The target was a two-component response regulator from Methanoregulaceae, possibly just one domain of it: MTKSILIVEDDPVISQLIAWRLKKLGYGVVGTAQTAEEAISRIRSGAPDLVLLDIVLEEGVDGTALGSQIRKEYHIPFIYLTAHSDDETLSRAIETGPSGFLLKPFKDEELKVAIEVALKQVPGV

The starting nanobody, numbered sequentially rather than by an antibody scheme, was: QVQLVESGGGLVQAGGSLRLSCAASGSNGIIYLMGWYRQAPGKQRELVAAILDDGDLHYGDFVKGRFTISRGNAKNTVYLQMNSLSVEDTAVYYCAAIIFTRRLHYRIYWGQGTQVTVSS

Predicted starting complex, target first:
């Protein structure tokens, strides 16, 4: 069965770009969410296998709070898509327990590898 | 400062053709997507055509082979060849670009829009 992915991104054009890349790589897209509330609703209803979480941390976006909730309450792997490399931001994001990071810009093969690694870590292996 | 400048819109008879162009200026970033969206009165903005940084192409379902997006030699310019136009294609057409900048975020940029009017 095709693995299904939820995209959390507040801009619909950017989320469409990510969805096109995922479909090209052979993944299903459960949907997109523009807010944390919508993301949780889609997790409950769609049961995605993985969440891609695009964080704009410099603008005060609360993506790390969502990441923590996903890990603690739903146990679904998630990967941050981010441009951050500073120690403070990375440390905060790491504490939420992500299954990976993709620093922008990234290539399709990097996205695929990150997803496959994250998916293998969750099913009890 | 990034600016998207559209041209090529106008009035055309049904069955006719138009070519839209858009040039992005003022960016040192990597362009991940350039494309065209349209909005008719009372409707939501919808995808017409997009070209990704790897050359992959996407079209809205309503295009049905009538439109072709292409990239100019400078890579910061895109064209939309619109053939077999019908009244339903009447809308404001917006150029869009997704650009990754040195401040390390994807940014969406939109042009001012160019009117396409198709008369019967």
């Amino acid at each position: 069965m095709t693995k299904s992915i939820l995209i959390v991104e507040d801009d619909p054009v950017i989320s469409q770009l990510i969805a096109w890349r995922l479909k090209k790589l052979g993944y299903g897209v459960v949907g997109t969410a523009q807010t944390a509330e919508e993301a949780i609703s889609r997790i409950r209803s769609g049961a995605p296998d993985l969440v891609l979480l695009d964080i704009v941390l410099e603008e005060g976006v609360d993506g790390t709070a969502l990441g923590s909730q996903i890990r603690k309450e739903y146990h679904i792997p998630f990967i941050y898509l981010t441009a951050h490399s500073d120690d403070e931001t990375l440390s905060r994001a790491i504490e939420t327990g992500p299954s990976g990071f993709l620093l922008k810009p990234f290539k399709d093969e990097e996205l695929k590898v990150a997803i496959e690694v994250a998916l293998k870590q969750v099913p009890g292996v | 400062q990034v600016q998207l400048v559209e041209s090529g819109g106008g009035l055309v008879q049904a069955g006719g053709s138009l070519r839209l162009s858009c040039a992005a200026s003022g960016s040192n970033g990597i362009i991940y997507l350039m494309g065209w969206y349209r909005q008719a009165p009372g409707k939501q903005r919808e995808l017409v055509a997009a070209i990704l940084d790897d050359g992959d192409l996407h079209y809205g379902d309503f295009v049905k082979g009538r439109f072709t997006i292409s990239r100019g030699n400078a890579k910061n310019t895109v064209y939309l060849q619109m053939n077999s136009l019908s009244v339903e294609d009447t809308a404001v057409y917006y150029c869009a670009a997704i650009i990754f900048t040195r401040r390390l975020h994807y940014r969406i940029y939109w042009g001012q829009g160019t009117q396409v009017t198709v008369s019967s």

All structures and effects on binding described here were computed, not measured.

With H to F at position 58 of the binder, interaction with the target was predicted to be disfavoured. H58, in CDR2, had rested against target W20. Phenylalanine kept a ring but gave up the polar nitrogens. The variant could not be placed reliably on the target, so the cause remained unclear, and the starting design stayed the parent.

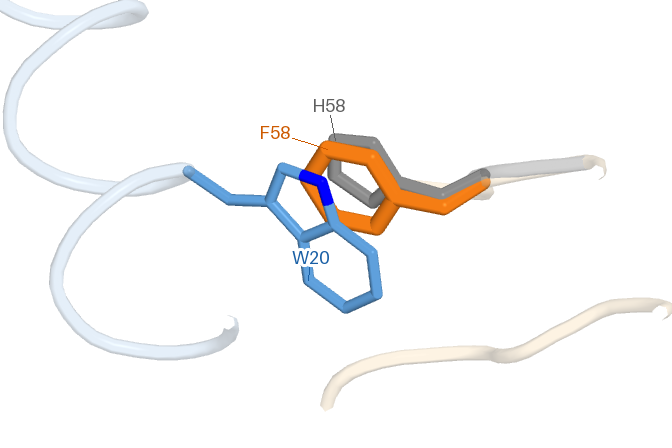
H to F at position 58 is overlaid on the parent's pose near target W20, with the old side chain gray, the new one orange and the target blue. Dashes in these pictures mark polar contacts in a single prediction; a bond that most other predictions lack is treated as absent in the text.

Changing I to T at position 108, in CDR3, strongly favoured modelled binding. Isoleucine had lain against target D11 and V13, putting hydrocarbon beside a carboxylate. Threonine kept the V13 contact and hydrogen-bonded to D11, so the likely benefit was a side chain that suited both neighbours. Elsewhere, binder L33 picked up target V13, while binder F100 lost target K104. This design became the parent.

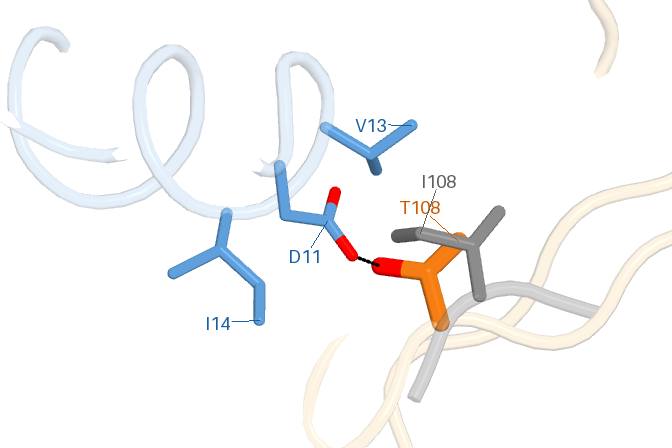
I to T at position 108 is shown with target D11, V13 and I14.

As a result of L to F at position 33 and T to V at position 108, predicted affinity decreased. In CDR1, L33 had touched target V13, L17 and W20, whereas phenylalanine missed L17. Valine, close to threonine in shape but without its hydroxyl, sat against target D11, V13 and I14 and lost the hydrogen bond. Either change could have been responsible, and neither was kept.

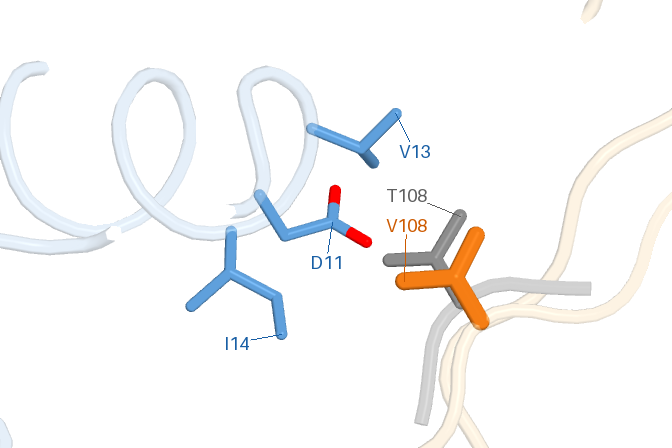
T to V at position 108 is shown with target D11, V13 and I14.

Y to D at position 106 was roughly binding-neutral in the prediction. This CDR3 tyrosine had contacted target I14, K104 and P105. Aspartate gave up P105, kept the others and formed a salt bridge with K104, while binder T108 gained a backbone hydrogen bond to target D11. However, the new carboxylate also lay near the target's E9 and D54, and that repulsion may have offset the gains. The parent was retained.

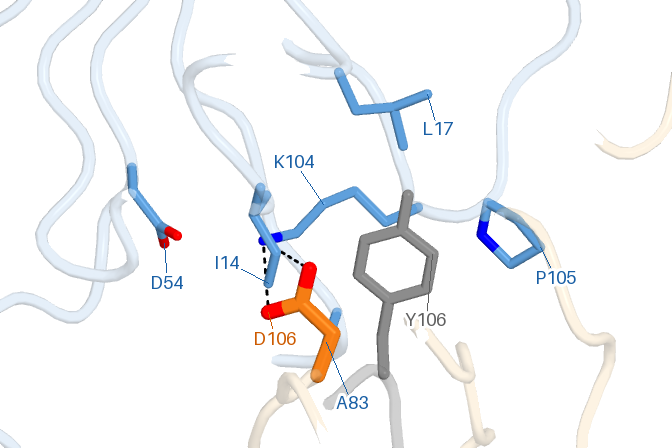
Y to D at position 106 is shown among target I14, D54, K104 and P105.

For the design with I to M at position 98 and T to Y at position 108, computed affinity was far lower than the parent's. I98, in CDR3, had nestled against target V13, I14 and L17, and T108 had bonded to target D11. No dependable pose emerged. Tyrosine may have been too bulky, or methionine a poor match for the hydrophobic patch, and both were dropped.

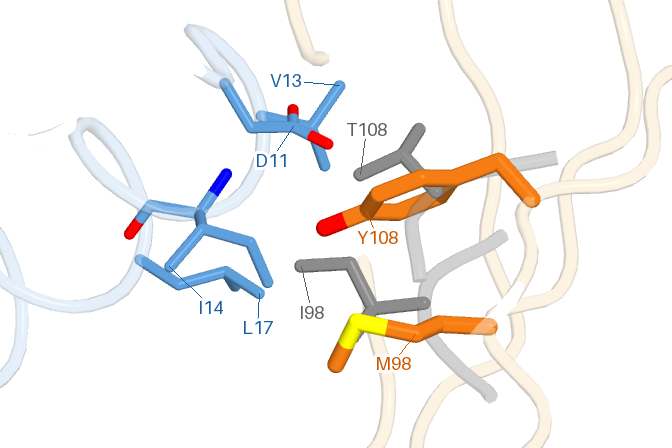
T to Y at position 108 and I to M at position 98 appear with target D11, V13, I14 and L17.

With L to N at position 33 and L to W at position 104, the modelled interaction was strongly disfavoured. Asparagine only grazed target L17, where leucine had covered V13, L17 and W20. Tryptophan, in CDR3, kept the existing contact with target H84. The pose shifted, and binder Y106 lost target P105. A polar amide plausibly suited the greasy patch poorly, though its effect was not isolated. The parent stood.

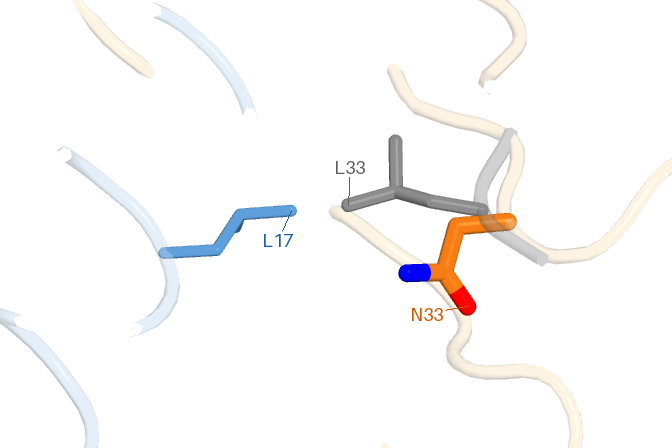
L to N at position 33 appears near target L17, with the old binder overlaid on the new pose.

Changing Y to S at position 32 and T to V at position 108 disfavoured predicted binding. The CDR1 tyrosine had leaned on target P105, while serine merely brushed target L17. Valine again replaced the hydrogen bond to target D11 with simple packing, and binder L33 lost target V13. Both valine designs thus fared worse, consistent with a useful hydroxyl at 108, although each carried another change. Neither change here was adopted.

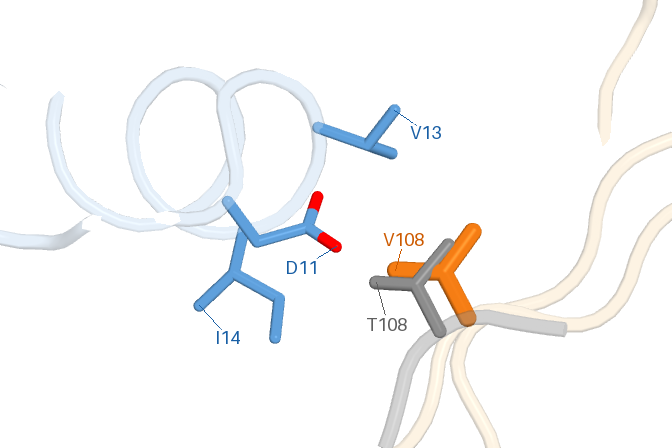
T to V at position 108 is drawn beside target D11, V13 and I14.

As a result of L to T at position 33 and H to I at position 58, expected affinity fell sharply, leaving the parent in place. Both original residues had touched target W20, and L33 had also reached target V13 and L17. The beta-branched replacements may have covered the broad indole less well, but the pose was too uncertain to show this.

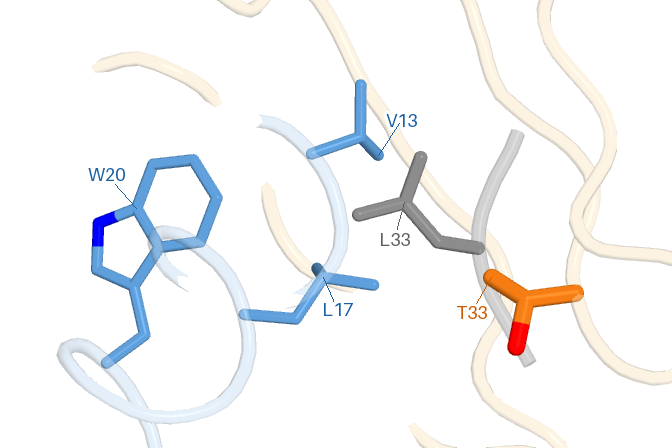
L to T at position 33 is shown with target V13, L17 and W20.

L to F at position 52 with I to V at position 98 was a large predicted loss for binding. In CDR2, phenylalanine kept target L17 and W20 and added R21. The shorter valine held target I14 but no longer reached V13 or L17. Binder D54 and D56 formed salt bridges with target R21, D54 leaving target K24, and binder L33 lost target V13. The new contacts apparently did not make up for thinner hydrophobic packing, and the pair was discarded.

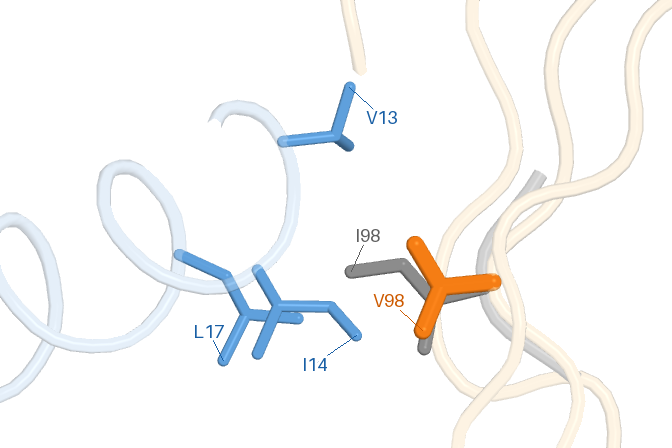
I to V at position 98 is shown with target V13, I14 and L17.

For the design with L to Y at position 33 and F to W at position 100, modelled affinity seemed about the same as the parent's. Tyrosine kept target V13 and W20 but missed L17, while tryptophan, in CDR3, sat on target P105 as phenylalanine had. Binder H105 gained target A83 and H84, and the binder's framework Y37 lost V13. The larger rings appeared tolerable together but were not carried forward.

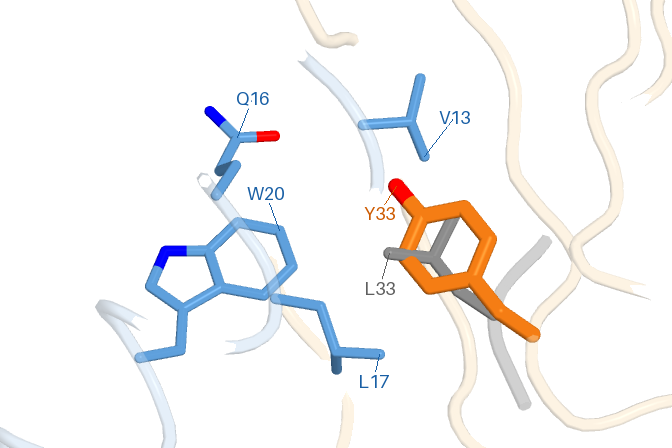
L to Y at position 33 is shown with target V13, Q16, L17 and W20.

With L to S at position 104 and H to G at position 105, interaction was predicted to be favoured. L104 had touched target H84, H105 had lacked a stable partner, and neither replacement made lasting contact. The contacts therefore did not explain the gain. Smaller residues may have let CDR3 settle more comfortably, but that was only a guess. This design became the parent.

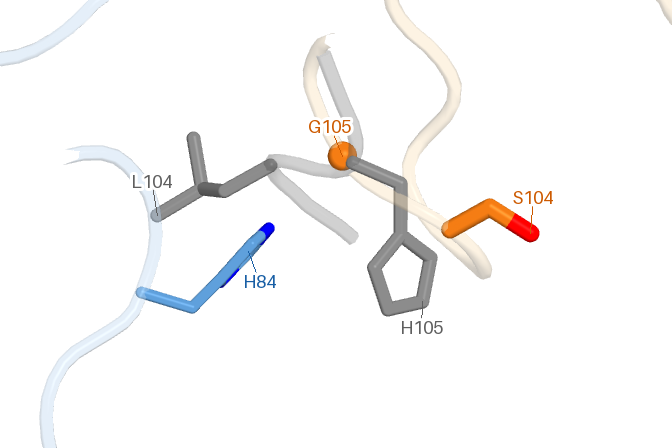
L to S at position 104 and H to G at position 105 appear near target H84, with the old binder overlaid on the new pose.

Changing Y to N at position 32 and T to I at position 108 strongly disfavoured computed binding. Asparagine left target P105 and only skimmed L17 and R21. Isoleucine kept target V13 but lost the bond to D11. Binder L33 and Y106 lost target V13 and P105 respectively, although binder F100 regained target K104. Undoing the earlier threonine gain probably accounted for much of the drop, and the parent was kept.

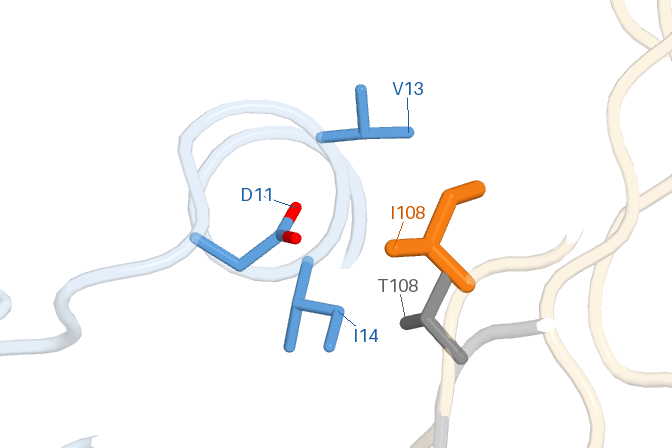
T to I at position 108 is shown with target D11, V13 and I14.

As a result of L to Y at position 52, predicted affinity decreased steeply. Leucine had fitted against target L17 and W20, and the variant gave no trustworthy pose. A longer, rigid ring with a hydroxyl may have been hard to accommodate on that nonpolar surface. Leucine stayed.

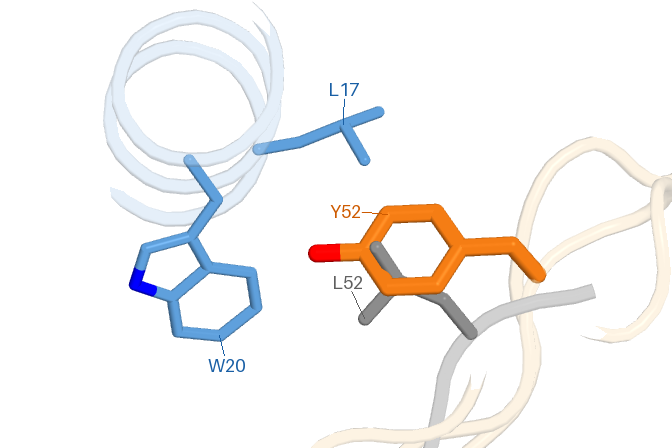
L to Y at position 52 is shown with target L17 and W20.

Y to L at position 32 with Y to D at position 106 was a gain for modelled binding. Both tyrosines had touched target P105, and neither replacement did. Leucine only grazed target L17, while aspartate kept target I14 and K104 and formed a salt bridge with the lysine. Binder D56 and F100 gained packing against target K24 and K104 respectively, and binder L33 lost target V13. Aspartate alone had been neutral in an earlier parent, so the benefit may have depended on L32 or on the altered CDR3. Both changes entered the new parent.

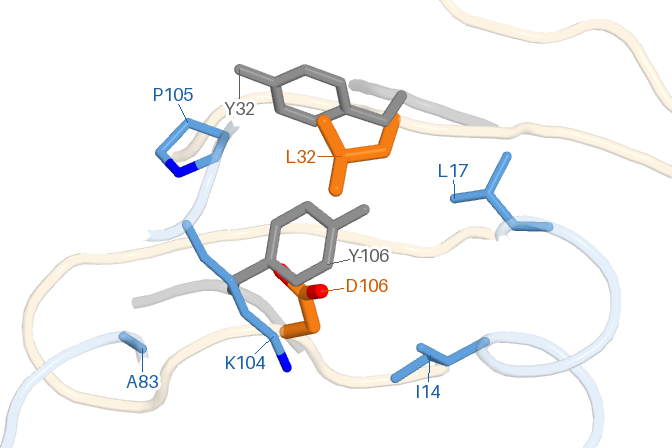
Y to D at position 106 and Y to L at position 32 appear with target I14, L17, K104 and P105.

With I to L at position 30, expected affinity seemed to match the parent's. This CDR1 residue went from a glancing touch on target P105 to proper packing. Exchanging one hydrophobic isomer for another apparently added too little to matter, and I30 was retained.

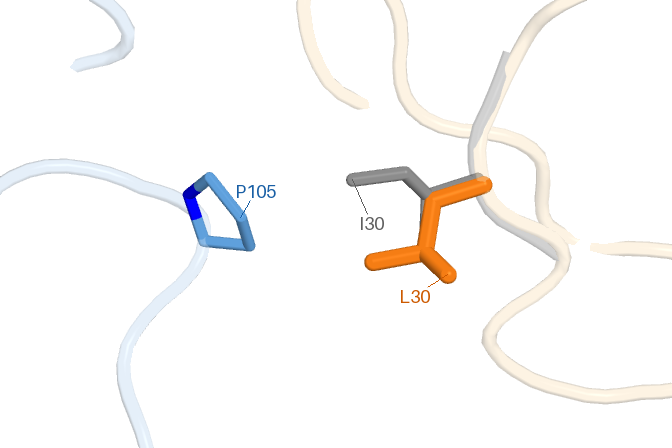
I to L at position 30 is shown with target P105.

With G to L at position 105 and R to K at position 107, the predicted interaction was disfavoured. Glycine had hardly reached target A83, whereas leucine lay against V56 and A83. Arginine had brushed target I14, and lysine brushed both D11 and I14. Binder T108 also gained a backbone hydrogen bond to target D11. These added contacts did not explain the loss, though the loop may have benefited from glycine's flexibility. Neither change was kept.

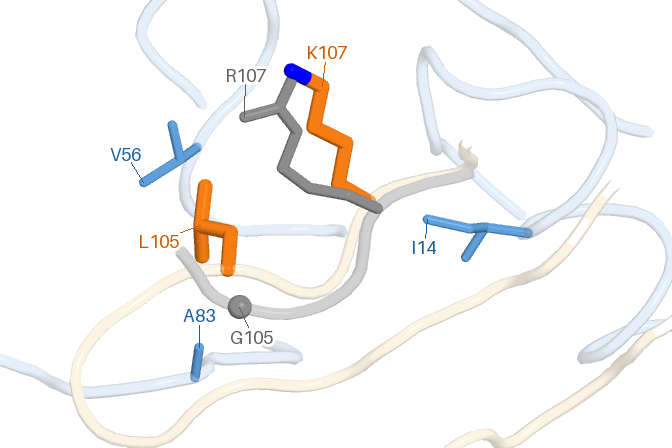
G to L at position 105 and R to K at position 107 appear with target I14, V56 and A83.

Changing D to Q at position 56 and I to M at position 98 strongly disfavoured modelled binding. In CDR2, neutral glutamine still touched target K24 but lost aspartate's salt bridge to it. Methionine kept target I14 and L17 and lost V13, which binder L33 picked up. The missing charge, the altered hydrophobic fit or both could have been to blame. The parent stood.

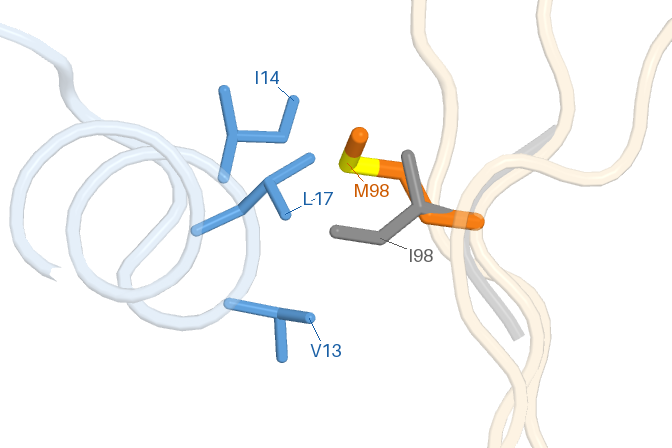
I to M at position 98 is shown with target V13, I14 and L17.

After L to V at position 52 and R to M at position 107, computed affinity held about level. Valine kept target L17 but fell short of W20, and methionine skimmed target I14 as arginine had. Position 52 thus seemed to tolerate a smaller aliphatic residue, and the charge at 107 looked dispensable, but the parent was not replaced.

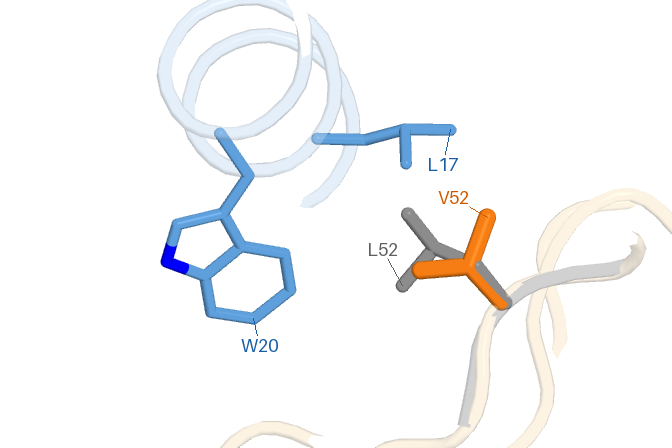
L to V at position 52 is shown with target L17 and W20.

The best design overall, predicted to bind far better than the start, combined Y to L at position 32, L to S at position 104, H to G at position 105, Y to D at position 106 and I to T at position 108: QVQLVESGGGLVQAGGSLRLSCAASGSNGIILLMGWYRQAPGKQRELVAAILDDGDLHYGDFVKGRFTISRGNAKNTVYLQMNSLSVEDTAVYYCAAIIFTRRSGDRTYWGQGTQVTVSS

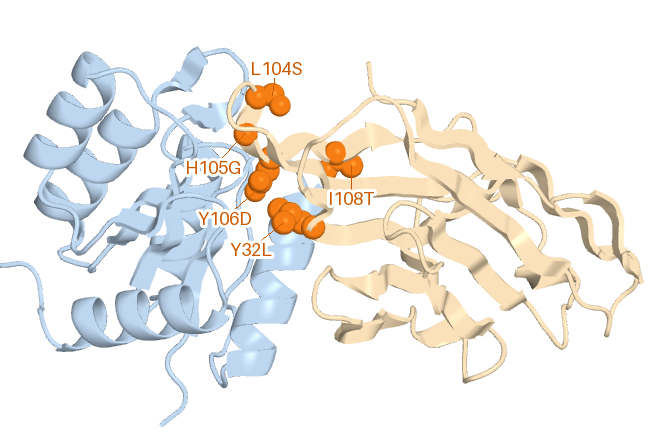
The final complex is shown with the target pale blue, the binder pale orange and the side chains that differ from the start as orange spheres.

Taken together, the predictions favoured a binder with close hydrophobic cover over the target's helical V13, I14, L17 and W20. On the binder, I98 spanned target V13, I14 and L17, while L33 and L52 covered L17 and W20. Binder L47, A50 and H58 also met target W20, and binder Y37 and W110 met target V13. Isoleucine looked best at 98, although its alternatives were only tried alongside other changes. Position 33 suited leucine and could accept a ring in one pairing, 52 suited a modest aliphatic side chain, and 58 preferred histidine to phenylalanine. An aromatic residue at 100 covered target P105.

Around that patch, the predictions favoured polar partners for the target's charges. The clearest was threonine at 108, hydrogen-bonded to target D11. Binder aspartates at 54 and 56 paired with target K24, and one at 106 paired with target K104, giving a gain when introduced with leucine at 32. Small residues at binder positions 104 and 105 were favoured despite making little contact. The predictions argued against tyrosine at 52 and a purely hydrophobic residue at 108 and, less certainly because the changes were paired, against a bulky ring at 108, small polar residues at 32 or 33, and losing the charge at 56.